Scientist: A tyrosine on one of the target's strands meets both the opening loop and the first helix of our 68-residue minibinder. The target is a peptidase M10 metallopeptidase domain-containing protein from a Candidatus Bathyarchaeota archaeon.

Target sequence: MGCINLLTINQEFREEDLVEVILSALRYFPNELWDGINYIGNINIEYDFKINFRGEIYGAFLFKSLMENVRRFKKIFEIENILVALTCDPVVVSHYRFEKGNFKRINNLVRDYMCEDLGIISLFNVDEETSVRIAAHGLGHSQGLPHHSEPIDLMYVGLLNGSRLIEEGFCRECRVKLERKVTRI

Starting binder: MDYKYIDNEDLEEFLKAFEGLSLEEKVKRLDEYMKKEGVSKEEREALLEMFKKGEIDVMDVLFAVQLR

Colleague: That tyrosine is target Y113. All structures and outcomes here are computed, so experiments might disagree.

Scientist: Binder M50, in helix 3, rests on target Y96 and F103, and binder loop residue D57 forms a salt bridge with target K64. Are M50L and D57L bad news for binding?

Colleague: Yes, predicted binding suffers badly. The mutant has no reliable placement to interpret, though leucine cannot make that salt bridge.

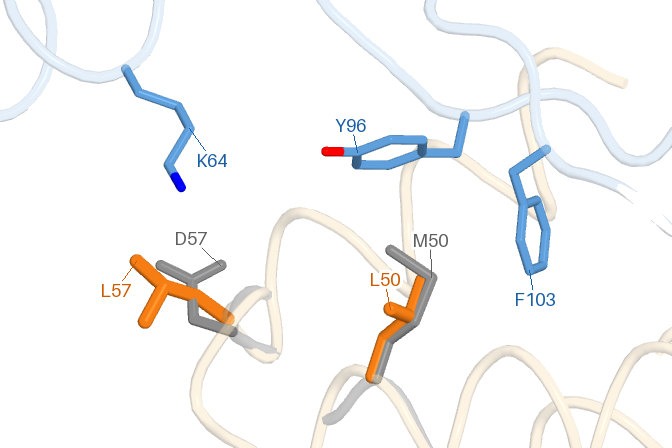
M50L and D57L near target K64, Y96 and F103, with old side chains gray, new ones orange and target residues blue. These views use one predicted model apiece and draw its polar contacts as dashes; the text goes by what most predictions agree on, which may be fewer bonds.

Scientist: Binder K4 touches target N108 and pairs backbones with L109, while binder E42, in helix 3, lies against target F98. Does binding survive K4E and E42V intact?

Colleague: No, it is predicted to weaken. Again the placement is uncertain, so the cause is unclear.

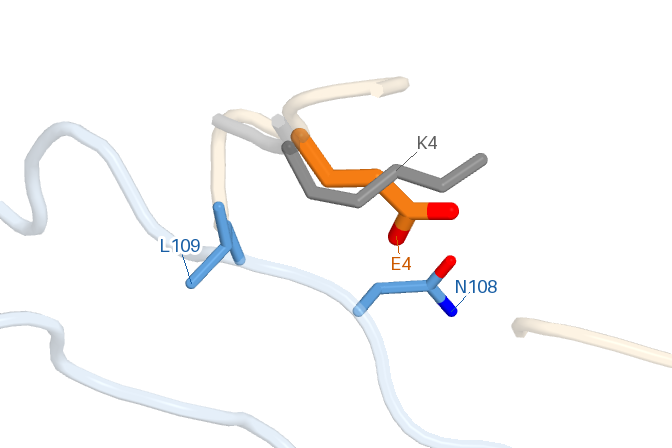
K4E beside target N108 and L109.

Scientist: Binder D2 also pairs backbones with target L109, and binder E9, in helix 1, grazes target M114, C115 and G144. With D2E and E9R, would it hold on more firmly?

Colleague: Yes, more firmly in the model, making this the running best. Binder E2 adds a backbone hydrogen bond to target N108, and binder R9 reaches the backbone of target G144. Either bond might help.

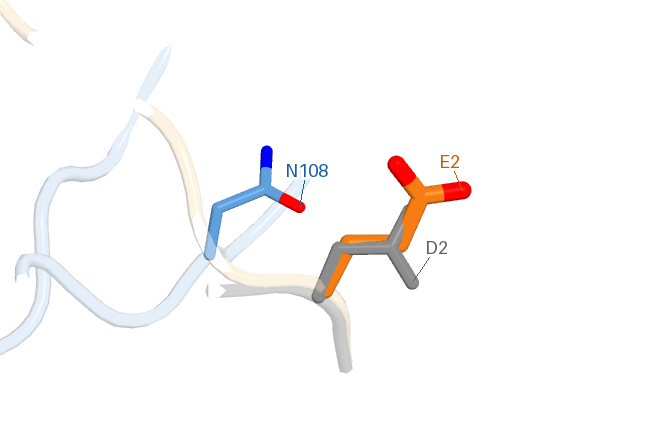
D2E beside target N108.

Scientist: The binder's terminal R68 just brushes target H95. Say what R68H does to the interaction.

Colleague: It loosens the predicted interaction greatly. The histidine skims target R97, and far away, binder E2 and Y3 lose hydrogen bonds to target N108 and R111. Local contacts don't explain so large an effect.

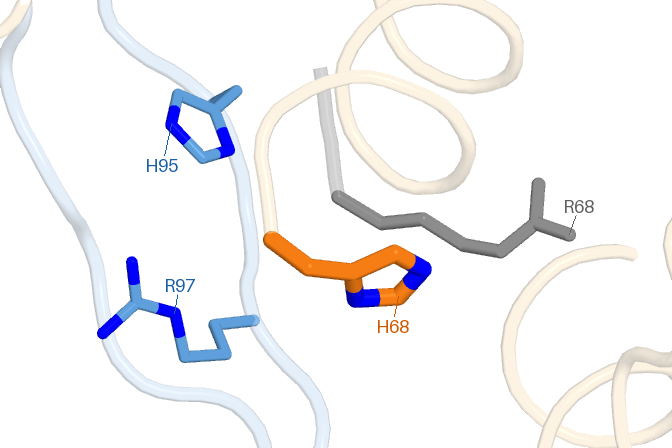
R68H near target H95 and R97.

Scientist: In helix 4, binder M59 touches target K64, and binder F63 sits on target F63, K64 and V93. Do M59W and F63W help or hurt?

Colleague: They hurt, by prediction. Binder W59 adds contact with target F63 and binder W63 with target H95, but binder I6 loses target F63. Two bulky rings may crowd this patch.

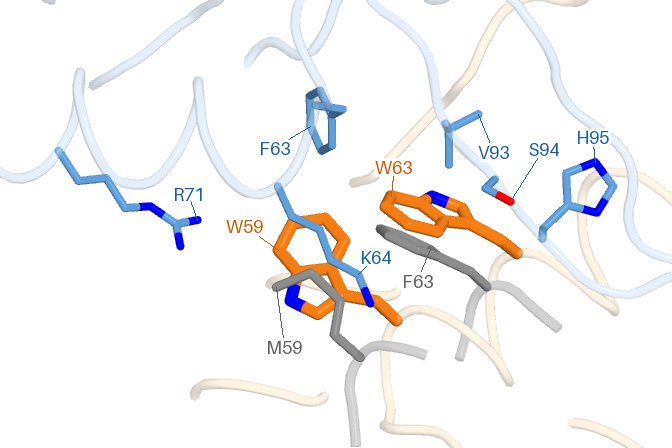
M59W and F63W near target F63, K64, V93 and H95.

Scientist: Binder E2 and K4 hold target N108 and L109. Binder E12, in helix 1, forms a salt bridge with target R71, hydrogen-bonds to Y113 and touches C115. How does the mutant with E2I, K4Q and E12V compare with the running best?

Colleague: It is predicted to bind far more weakly. Binder Q4 keeps its backbone pairing, but I2 loses its own, and V12 makes only nonpolar contact with target Y113 and C115. The lost polar anchors are plausible causes.

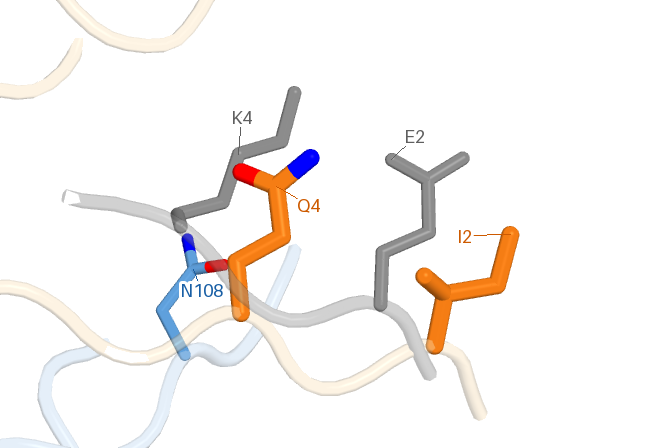
K4Q and E2I near target N108, with the old binder laid onto the new pose.

Scientist: Binder N8, in helix 1, lies against target Y113, M114 and C115, hydrogen-bonding to the M114 backbone. Is N8A bad news?

Colleague: No, good news: predicted binding rises, and this becomes the running best. Alanine touches the same residues without that hydrogen bond. Perhaps a small side chain seats the helix more comfortably.

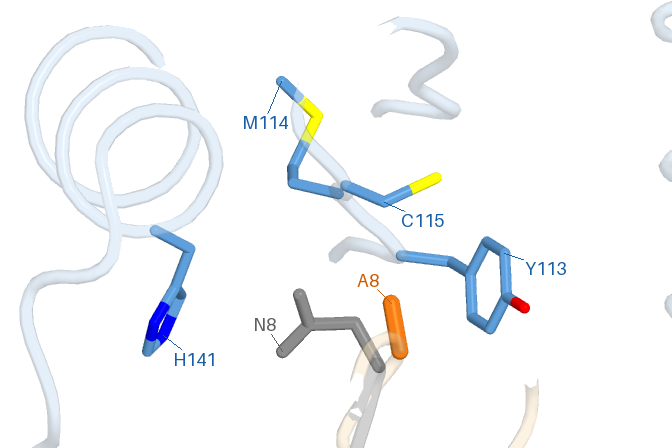
N8A against target Y113, M114 and C115.

Scientist: Binder D57 still has its salt bridge to target K64. Does binding survive D57I?

Colleague: No, it weakens sharply in the prediction. Isoleucine hardly reaches the lysine, and binder helix 4 loses contacts with target K64 and M67. The charge pair probably anchors this region, which fits the D57L mutant too.

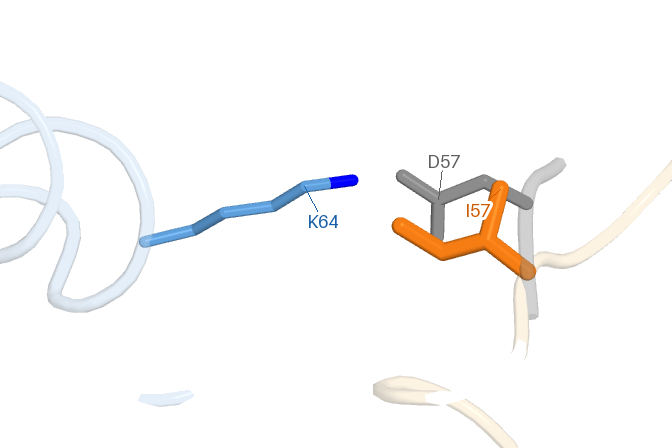
D57I beside target K64.

Scientist: Binder E43, in helix 3, touches target F98. Binder M59 rests on target K64 and M67, and binder F63 on target F63, K64 and V93. Would E43Q, M59Q and F63L give a firmer hold?

Colleague: Yes, a firmer predicted hold, and a new running best. Binder Q43 adds target F103, binder Q59 keeps target K64, and binder L63 only grazes target V93 and H95. Binder L11 now reaches target F63. Less bulk may let helix 1 settle, but no single substitution can take the credit.

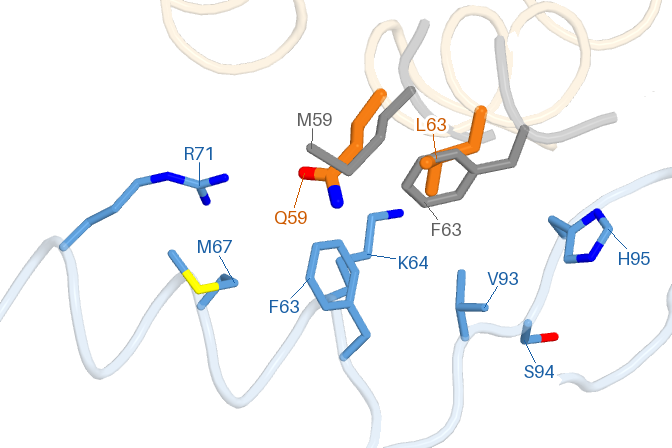
F63L and M59Q near target F63, K64, V93 and H95.

Scientist: Binder E42 touches target F98, and binder A46, also in helix 3, touches target F103. What do E42L and A46F do to the interaction?

Colleague: They loosen it greatly in the model. Binder L42 keeps target F98 and binder F46 adds target Y96, but the binder shifts and its opening loop loses contacts. The new ring may be too large for that spot.

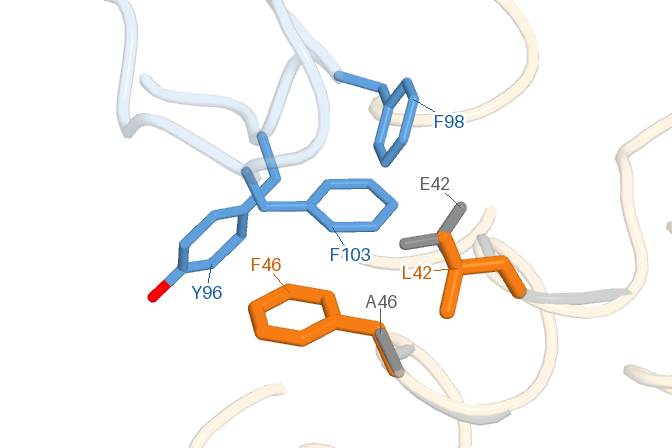
E42L and A46F near target Y96, F98 and F103, with the old binder laid onto the new pose.

Scientist: Binder Q59 leans on target K64. Does Q59N help or hurt?

Colleague: It hurts predicted binding severely. Asparagine makes no lasting target contact, and binder Y5 leaves target H141 and H147. One carbon shorter, it probably lacks the reach of glutamine or methionine.

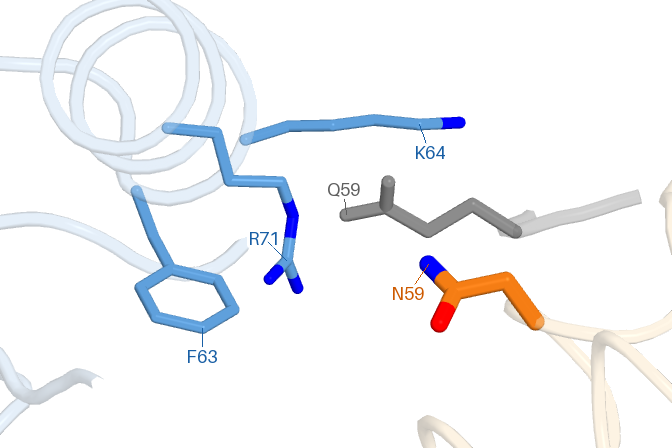
Q59N near target F63, K64 and R71.

Scientist: In helix 1, binder L11 touches target F63 and Y113, and binder K16 skims target D117. Binder Q43 touches target F98 and F103. Describe binding with L11F, K16R and Q43M.

Colleague: It is predicted to be about the same, so the running best stays. Binder R16 gains a salt bridge to target D117, while binder F11 loses target F63 and binder M43 loses target F103. Gains and losses may cancel.

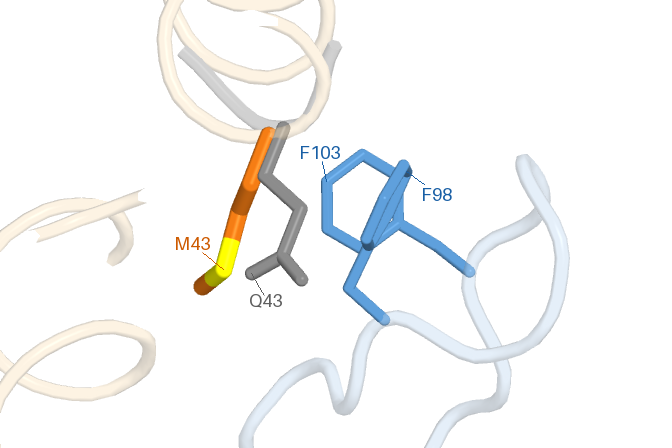
Q43M near target F98 and F103.

Scientist: Binder K4 holds target N108 and L109 but sits near the similarly charged target R97, and binder Q59 touches target K64. Are K4A and Q59M bad news?

Colleague: No, the prediction is about neutral, and neither is kept. Binder A4 retains the backbone pairing without the repulsion, and binder M59 reaches target K64 and F63. Position 4 seems to work mainly through its backbone.

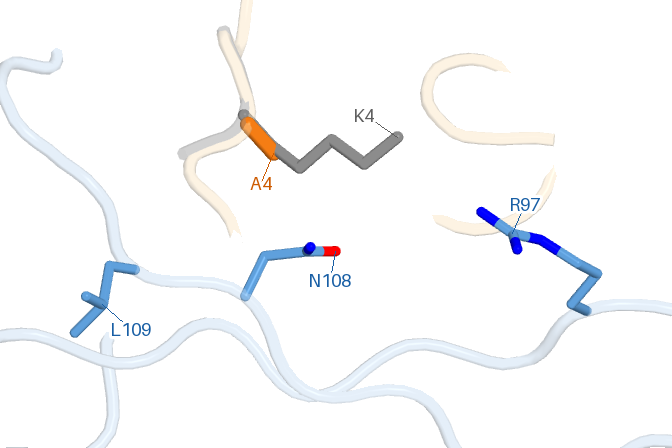
K4A near target R97, N108 and L109.

Scientist: Binder I6 nestles against target F63, V93 and Y113. Binder A8 touches target Y113 through C115, and binder E12 bonds to target R71 and Y113. Does binding survive I6L, A8T and E12P?

Colleague: No, it is expected to weaken greatly. The binder shifts, with its L6 losing target V93, its T8 leaving target M114 and C115, and its P12 making neither polar bond. Proline may also distort helix 1, but the effects can't be separated.

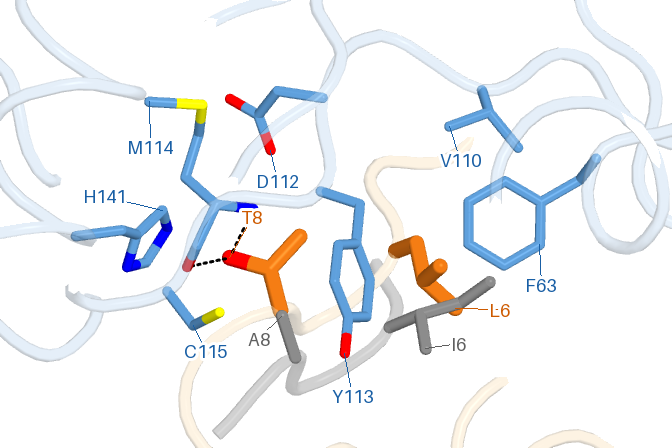
I6L and A8T near target F63, D112, Y113, M114 and C115.

Scientist: Binder E25, in helix 2, has no stable contact with the target. Would E25Q firm up the hold?

Colleague: No, the modelled hold is about as firm as before, so it isn't kept. Glutamine makes no lasting contact either, which probably explains it.

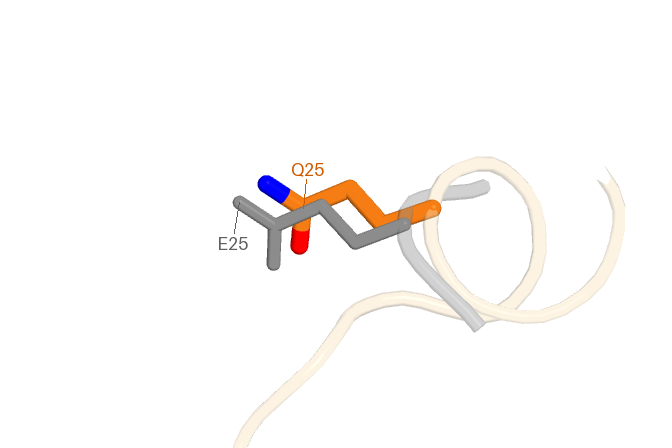
E25Q, with no target residue close enough to draw.

Scientist: Binder E2 bonds to target N108 and L109, and binder R9 now only brushes target C115, Q143 and G144. Binder L67, in helix 4, rests on target V93 and H95. What do E2Q, R9Y and L67M do?

Colleague: They greatly loosen the predicted interaction. The binder moves: its Q2 loses contact, its Y9 just skims target M114 and H141, and its M67 loses target V93. As in the E2I mutant, lost backbone pairing may contribute.

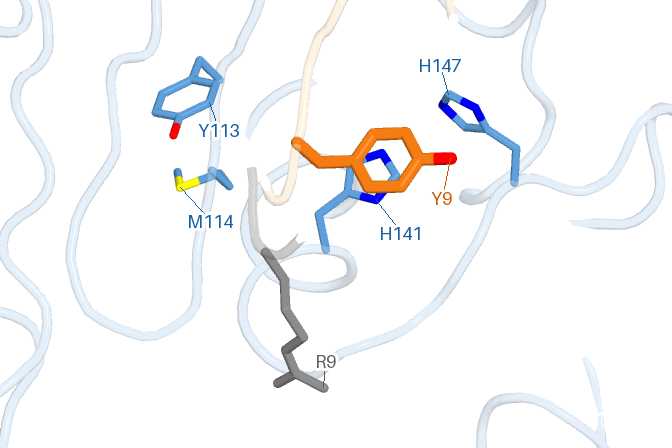
R9Y near target Y113, M114, H141 and H147, with the old binder laid onto the new pose.

Scientist: Which design comes out best overall?

Colleague: The one carrying D2E, N8A, E9R, E43Q, M59Q and F63L. It is predicted to bind far better than the start, with a confidently modelled interface.

Final binder: MEYKYIDARDLEEFLKAFEGLSLEEKVKRLDEYMKKEGVSKEQREALLEMFKKGEIDVQDVLLAVQLR

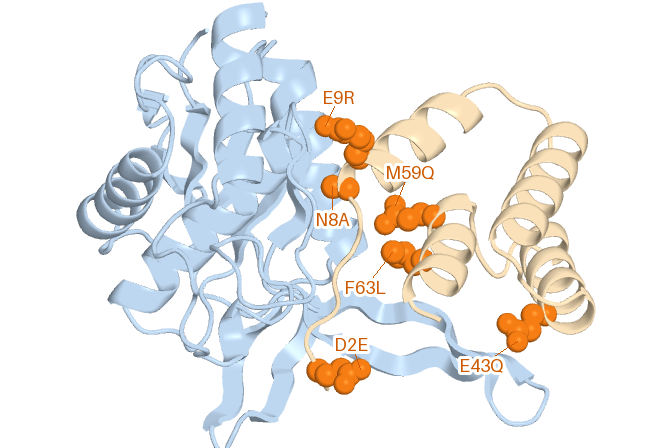
The final complex, with the target pale blue, the binder pale orange and side chains that differ from the start as orange spheres.

Scientist: So what does this target want from a binder?

Colleague: The predictions favor an opening loop whose positions 2 and 4 pair backbones with target L109, with glutamate at 2. Around target Y113, they favor aliphatic side chains at binder 6 and 11, a small alanine at 8, and glutamate at 12 to meet target R71. Target K64 is best served by aspartate at binder 57, alongside binder D60, and a long, slim glutamine or methionine at 59. Binder Q43, A46, L47 and M50 cover the aromatic patch of target Y96, F98 and F103, and binder L67 covers target V93 and H95.

The clearest things to avoid, from single substitutions, are isoleucine at binder 57, asparagine at 59 and histidine at 68. Combined mutants also caution against replacing binder E2 or E12, and against bigger rings at 46, 59 and 63.